# Shaping a minibinder for a DUF4235 domain-containing protein

The binder covers a largely helical surface of its target, a DUF4235 domain-containing protein, where nonpolar side chains are bordered by lysines and an arginine. All structures and binding effects described here are computed, not measured.

Target sequence: MSFFRNIVPALAGSIALNIIHELARKRSNDVPRVNEIAEEGIEKAWLATGNKPPKRNNLYGIALTSDIVANTAFFRTISGNTPKETWTKGLLLGAAAGIGTLTMTEPLGLDDKPVNRNPKVQALTILYYVVGGLVTAGVYNAINRDEKTEISD

Starting binder, 71 residues: GLLELIEEARKLAKESPNRPENEEILDMIVATGDTAKEGIGGDPELVAIVDAVVAIMVKLFIQYLKQENAN

Folding the sequences together gives this model.
């Protein structure tokens, strides 16, 4: 029961992040391409295990699925005893995920240009993850509203 | 403060050769901050945290807009 209360909000936030990412990519080439970082990482992992990398069509789908799963796992930590606490965690963890994507990709040996090539793309990368964190918090608070309802007066 | 940064970003975005797109990006950044404030409520310390996160994004966007306009 409480397991679904944490995972469903996190999945909603991860999906919202992915939707915004995909809509922006359809409109412009000068936006974050988080999928390309995941695609490179997946391809390198396949090669490291002695396997042929997936074909490009499959690689994109695997990258999208992996992004949703990873972000769901991360956003799952967004929870709280009060709505204010949950919203605050959503903001902070979303910002940390965005900033972490900008700062950790290069040290891991991956090409960070898809998310880090100019300040606009950097700002949008942070924005995408903050939106995901806030959607997670909003859904969490909506699902758990009956548990957080207090007798007023 | 943040309002001054947003005003600077909006002026630069209106002068941008990519005006419709850049104004939309700024609108999204501002709307995200407003949504976070609505969820957090009026606690001044938490509002300041929202303002700090928004300011980071706006400062990066101002940097981009100045580079774009210099070209």
């Amino acid at each position: 029961m409480s397991f679904f209360r944490n995972i469903v909000p996190a999945l909603a936030g991860s999906i919202a992040l992915n939707i915004i990412h995909e809509l922006a990519r359809k409109r412009s080439n000068d936006v974050p391409r988080v999928n390309e970082i995941a695609e490179e990482g997946i391809e390198k992992a396949w090669l490291a295990t002695g396997n042929k990398p997936p074909k490009r069509n499959n690689l994109y789908g695997i990258a999208l699925t992996s992004d949703i799963v990873a972000n769901t796992a991360f956003f799952r930590t967004i929870s709280g005893n009060t709505p204010k606490e949950t919203w605050t965690k959503g903001l902070l963890l979303g910002a940390a995920a965005g900033i972490g994507t900008l700062t950790m990709t290069e040290p891991l040996g991956l090409d960070d240009k898809p998310v880090n090539r100019n300040p606009k793309v950097q700002a949008l990368t942070i924005l995408y993850y903050v939106v995901g964190g806030l959607v997670t918090a909003g859904v969490y608070n909506a699902i758990n509203r009956d548990e957080k309802t207090e007798i007023s007066d | 403060g943040l309002l001054e940064l947003i005003e600077e970003a909006r002026k630069l975005a209106k002068e941008s050769p990519n005006r419709p797109e850049n104004e939309e990006i700024l609108d999204m950044i501002v709307a995200t901050g407003d949504t976070a404030k609505e969820g957090i409520g009026g606690d001044p310390e938490l509002v300041a945290i929202v303002d700090a996160v928004v300011a980071i994004m706006v400062k990066l966007f101002i940097q981009y807009l100045k580079q774009e306009n210099a070209n």

The binder's second and third helices lie across target Trp87, Leu91 and Leu127, with salt bridges to target Arg27, Lys84 and Lys120. Each round mutates the best binder so far, called the parent, and compares the variant with it.

## Round 1

Q: If the binder carried Gly39Asp, would its predicted binding get stronger?

A: No, it would weaken greatly. Gly39, in the binder's second helix, only grazes target Lys84 and Trp87. With aspartate, no reliable binding arrangement emerges, perhaps because there is little room for a side chain. The parent stays.

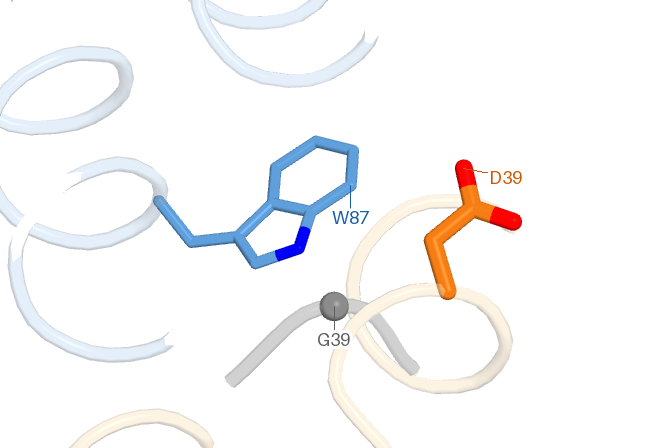
Gly39Asp beside target Trp87, with the old residue gray, the new one orange and the target blue. Dashes in these pictures mark polar contacts in a single prediction; only those that persist from model to model count as bonds in the text.

## Round 2

Q: Would Ile29Tyr/Gln67Met be a stronger or a weaker candidate for binding?

A: Much weaker, the prediction suggests, so both are dropped. Binder Ile29 rests on target Leu127, while binder Gln67 just brushes target Pro119. The variant cannot be placed with confidence. Tyrosine may crowd a snug nonpolar contact, but either mutation could be responsible.

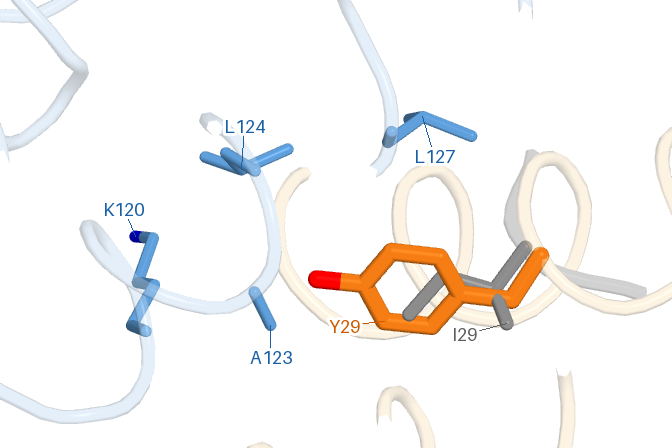
Ile29Tyr with target Lys120, Ala123, Leu124 and Leu127.

## Round 3

Q: Does Ile49Tyr strengthen binding to the target?

A: Yes, predicted binding strengthens greatly. Ile49, in the binder's third helix, hardly reaches target Leu91 and Leu92, whereas tyrosine settles against target Thr88 and Leu92. The longer aromatic side chain probably covers surface that isoleucine leaves open. This variant becomes the parent.

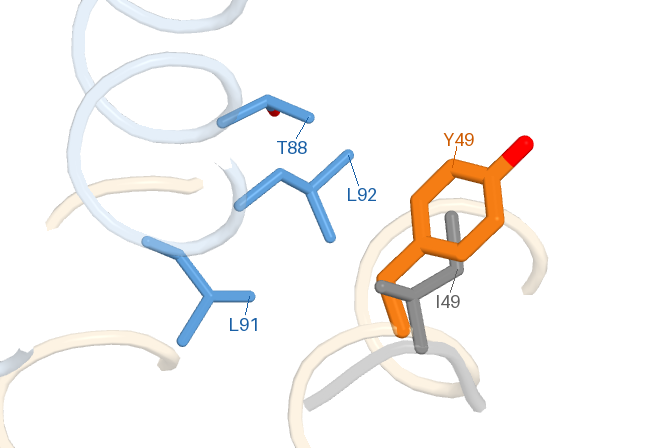
Ile49Tyr with target Thr88, Leu91 and Leu92.

## Round 4

Q: Does Leu60Ile/Phe61Tyr weaken or strengthen the association?

A: It sharply weakens the modelled association, and the parent stays. Binder Leu60 nestles against target Pro119, Gln122 and Ala123, and binder Phe61 against target Lys120. The variant has no dependable placement. Altered branching or the added hydroxyl could disturb the fit; this round cannot separate them.

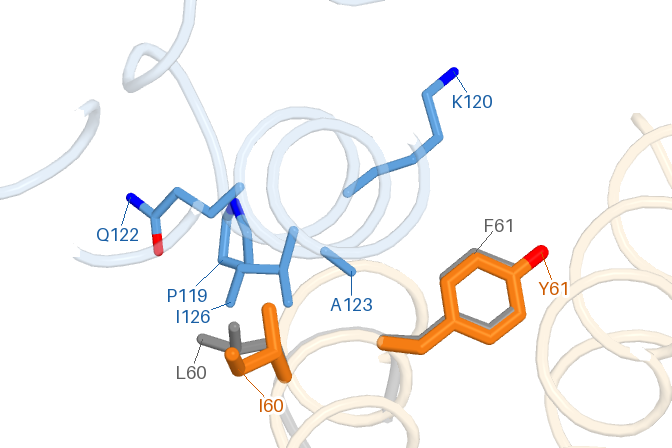
Leu60Ile/Phe61Tyr overlaid on the parent's pose, with target Pro119, Lys120, Gln122 and Ala123.

## Round 5

Q: Does Gly39Trp/Asp43Lys leave the target bound more firmly than the parent does?

A: No, far less firmly in the prediction, so neither is kept. In this parent, Gly39 hydrogen-bonds through its backbone to target Trp87, while the binder's loop residue Asp43 has no consistent partner. The variant's position is uncertain. Tryptophan may be too bulky, or lysine may repel target Lys84.

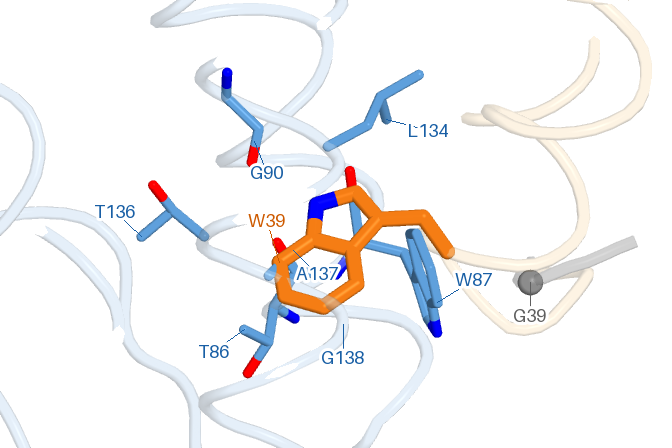
Gly39Trp overlaid on the parent's pose, with target Trp87, Gly90, Leu134 and Ala137.

## Round 6

Q: If the binder carried Gly39Ser, would its binding get stronger?

A: No, it is predicted to weaken greatly, and glycine stays. The parent's backbone hydrogen bond to target Trp87 gives way to an unresolved interface. Since even serine fares badly, this close approach seems to need glycine's size or backbone freedom.

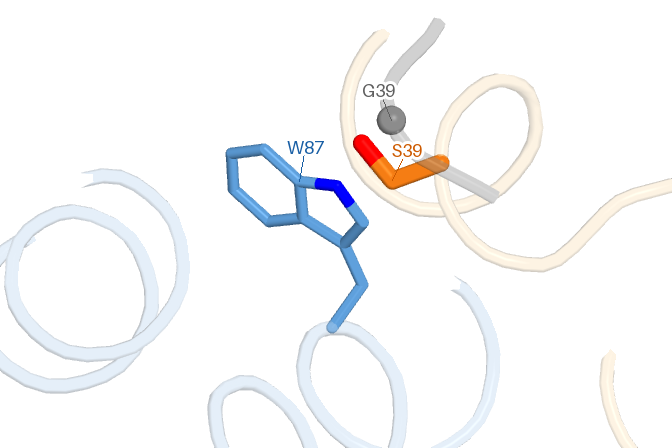
Gly39Ser beside target Trp87.

## Round 7

Q: Would Leu60Ile alone make a stronger or a weaker candidate?

A: Far weaker, by prediction, so leucine stays. Binder Leu60 fits against target Pro119, Gln122 and Ala123, but its isomer yields no convincing complex. Branching next to the backbone may suit this helical site poorly. The mutation is harmful without Phe61Tyr, whose own effect remains unknown.

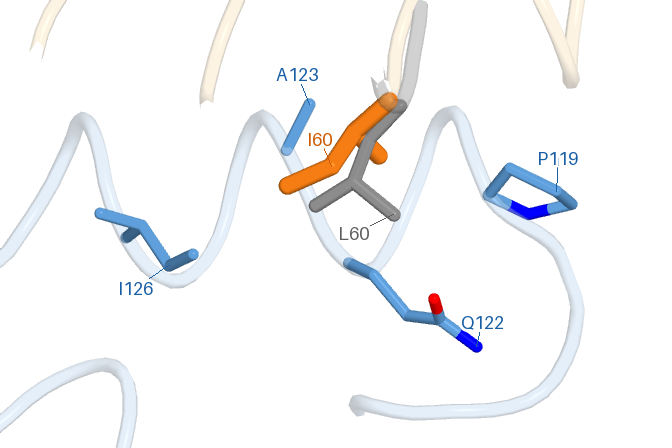
Leu60Ile overlaid on the parent's pose, with target Pro119, Gln122, Ala123 and Ile126.

## Round 8

Q: Does Leu3Asp strengthen binding?

A: Yes, computed binding strengthens, and Asp3 joins the parent. Neither residue at this first-helix position keeps contact with the target, and binder Gly39 loses its hydrogen bond to target Trp87, so contacts do not explain the gain. Aspartate may stabilize the start of the helix, where negative charge is generally favorable.

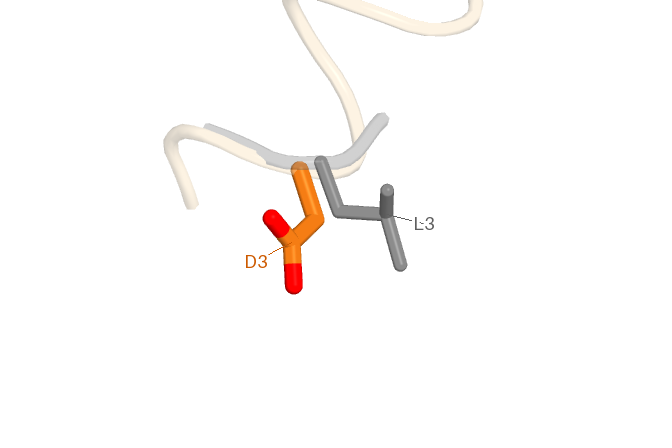
Leu3Asp, with no target residue near enough to draw.

## Round 9

Q: Does Ile25Arg weaken or strengthen the association?

A: It greatly weakens the predicted association and is discarded. Ile25, in the binder's second helix, leans on target Lys120 and Leu124. With arginine, the binder finds no clear seat, plausibly because a compact nonpolar group becomes a positive charge beside that lysine.

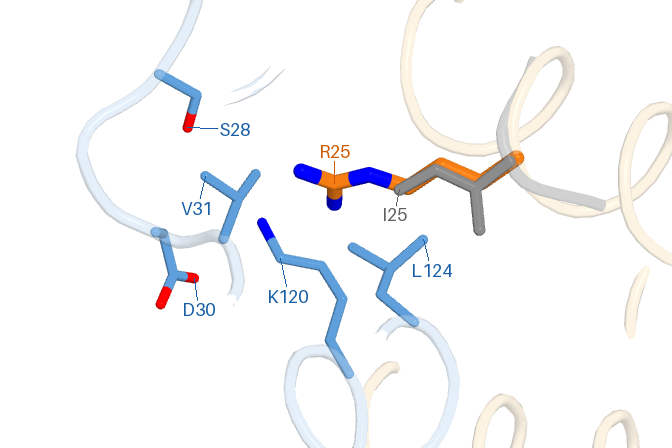
Ile25Arg overlaid on the parent's pose, with target Asp30, Lys120 and Leu124.

## Round 10

Q: Is the target held more firmly with Ala13Val than with the parent?

A: No, less firmly in the model, so alanine stays. Neither residue engages the target consistently, leaving the loss unexplained by contacts. Valine may be less comfortable in the binder's first helix.

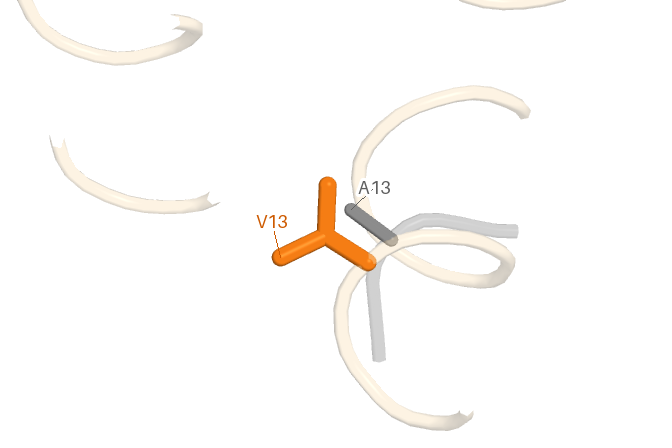
Ala13Val, with no target residue close enough to show.

## Round 11

Q: If the binder carried Val53Ala, would its binding get stronger?

A: No, it is expected to weaken severely, and valine stays. Val53, in the binder's third helix, sits against target Leu91 and Ala95. The alanine variant has no reliable placement, probably because the shorter side chain leaves a gap in the nonpolar interface.

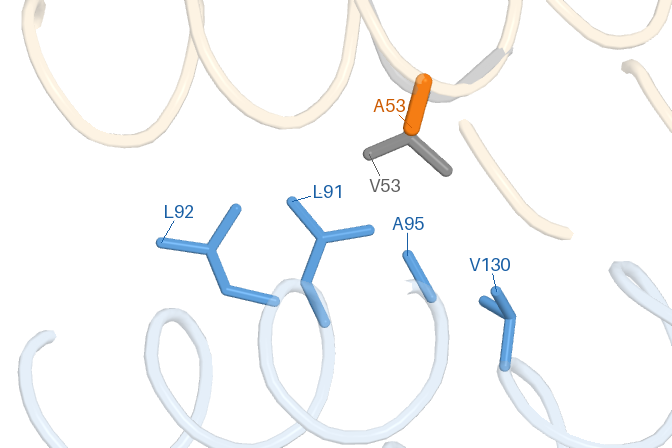
Val53Ala overlaid on the parent's pose, with target Leu91, Leu92, Ala95 and Val130.

## Round 12

Q: Would Ile40Gln/Tyr64Arg be a stronger or a weaker candidate?

A: Much weaker, as computed, so both are dropped. Binder Ile40 touches target Trp87 and Thr88, and binder Tyr64 lies over target Asn118, Pro119 and Lys120. The variant's interface is unresolved. Glutamine may sacrifice nonpolar contact and arginine may repel the lysine, but their effects cannot be separated.

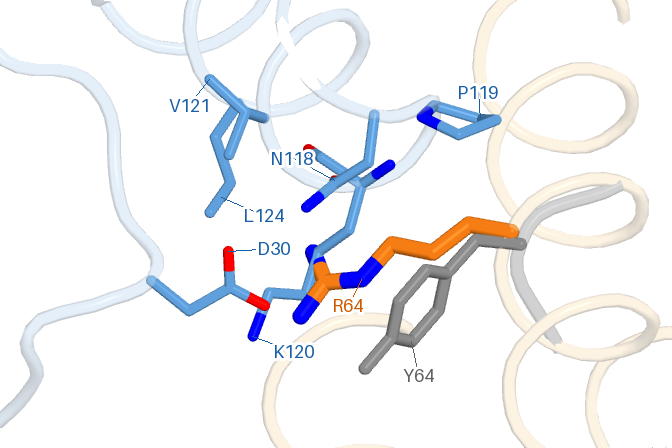
Tyr64Arg overlaid on the parent's pose, with target Asp30, Asn118, Pro119 and Lys120.

## Round 13

Q: Does Gln67Lys strengthen binding?

A: No, predicted binding gets much weaker, and glutamine stays. In this parent, Gln67 rests on target Pro119. Lysine does not hold that contact, and binder Tyr64 also parts from target Asn118. Positive charge near target Lys120 may unsettle this end of the binder's third helix.

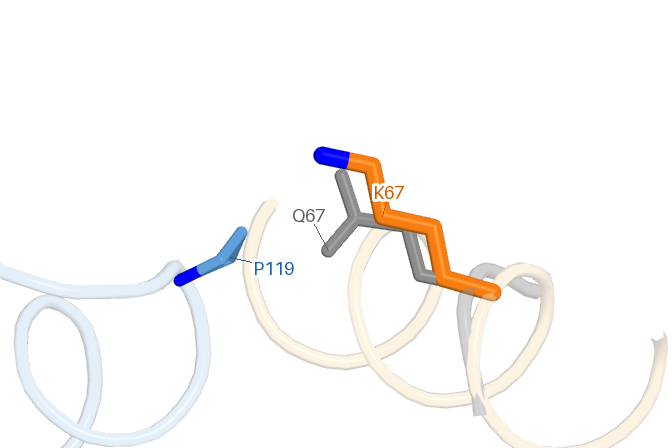
Gln67Lys beside target Pro119.

## Round 14

Q: Does Leu46Asp/Gln63Glu weaken or strengthen the association?

A: It strengthens the modelled association, and both mutations join the parent. Binder Asp46 keeps leucine's contact with target Lys84 and adds a salt bridge to it. Binder Glu63 touches target Pro119 as glutamine does. Elsewhere, binder Gly39 regains its hydrogen bond to target Trp87, and binder Ile40 reaches target Lys84. The salt bridge is a plausible contributor, though neither mutation is tested alone.

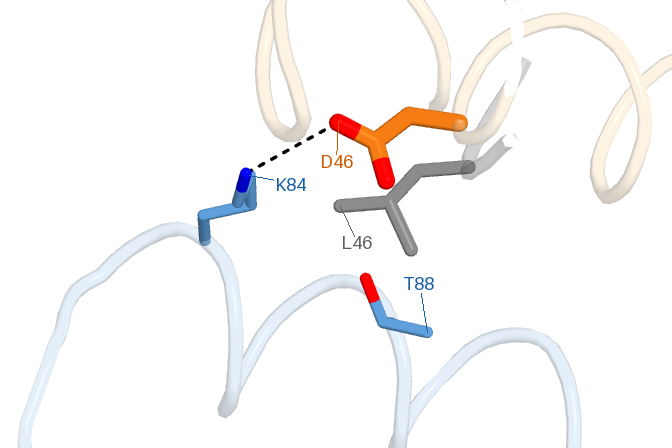
Leu46Asp with target Lys84 and Thr88.

## Round 15

Q: Does Leu60Lys leave the target bound more firmly than the parent does?

A: No, about as firmly in the prediction, so the parent stays. Binder Leu60 touches target Gln122 and Ala123. Lysine keeps these contacts, reaches target Ile126 and hydrogen-bonds to target Gln122. Unlike isoleucine, it shares leucine's lack of branching near the backbone, which may preserve the fit, while partly burying its charge may cancel any gain.

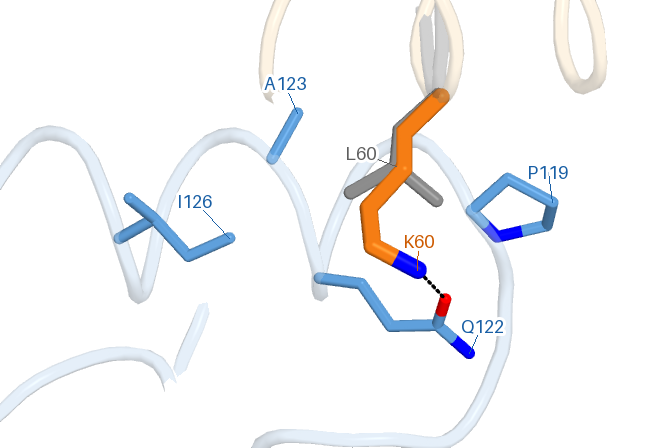
Leu60Lys with target Pro119, Gln122, Ala123 and Ile126.

## Round 16

Q: If the binder carried Met57Phe/Gln67Thr, would its binding get stronger?

A: No, predicted binding would fall steeply, and neither is kept. Binder Met57 lies against target Ile126 and Leu127, and binder Gln67 against target Pro119. No trustworthy arrangement emerges for the variant. A rigid ring may not fit where flexible methionine does, or threonine may be too short.

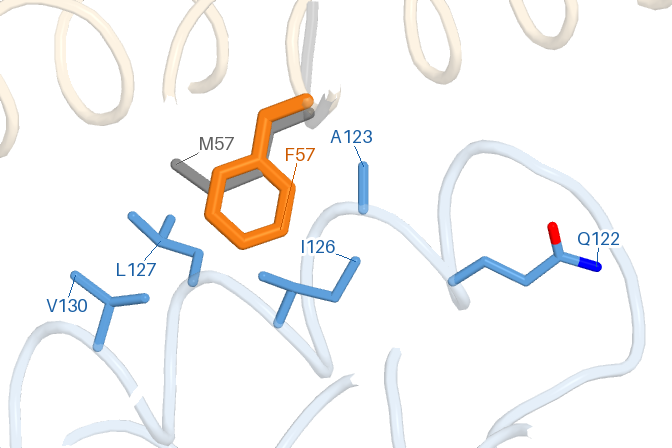
Met57Phe overlaid on the parent's pose, with target Ile126, Leu127 and Val130.

## What this target wants

The best design comes from round 14 and carries Leu3Asp/Leu46Asp/Ile49Tyr/Gln63Glu. It is predicted to bind far better than the starting binder, with a confidently modelled interface.

Final sequence: GLDELIEEARKLAKESPNRPENEEILDMIVATGDTAKEGIGGDPEDVAYVDAVVAIMVKLFIEYLKQENAN

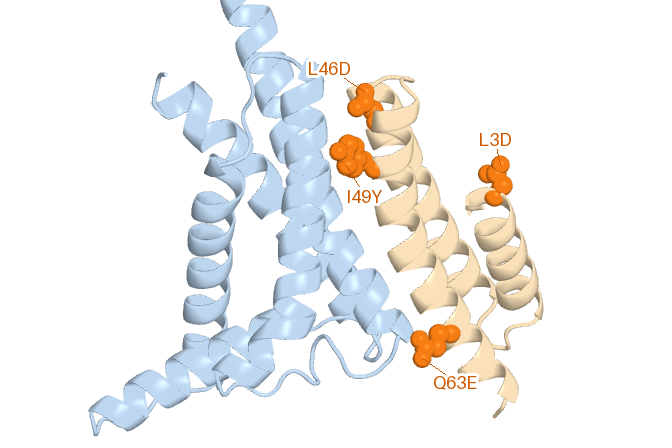
The final complex, with the target pale blue, the binder pale orange and the changed side chains as orange spheres.

The predictions favor a closely fitted nonpolar center: binder Ile25, Ile29 and Met57 against target Leu124, Ile126 and Leu127, and binder Ile40, Val50 and Val53 along target Trp87, Leu91 and Ala95. They strongly prefer tyrosine to isoleucine at binder position 49, where it reaches target Thr88 and Leu92. Binder position 39 does best as glycine, and position 60 accepts leucine or lysine.

At the rim, the favored design pairs acids with the target's positive charges: binder Glu21 with target Lys120, binder Glu24 with target Arg27, and binder Asp43 and Asp46 with target Lys84. Binder Glu63, Tyr64 and Gln67 cover target Pro119. Away from the interface, the predictions favor binder Asp3 and Ala13.

They argue against giving the binder a side chain at position 39, isoleucine at 60, alanine at 53, or a positive charge at 25 or 67.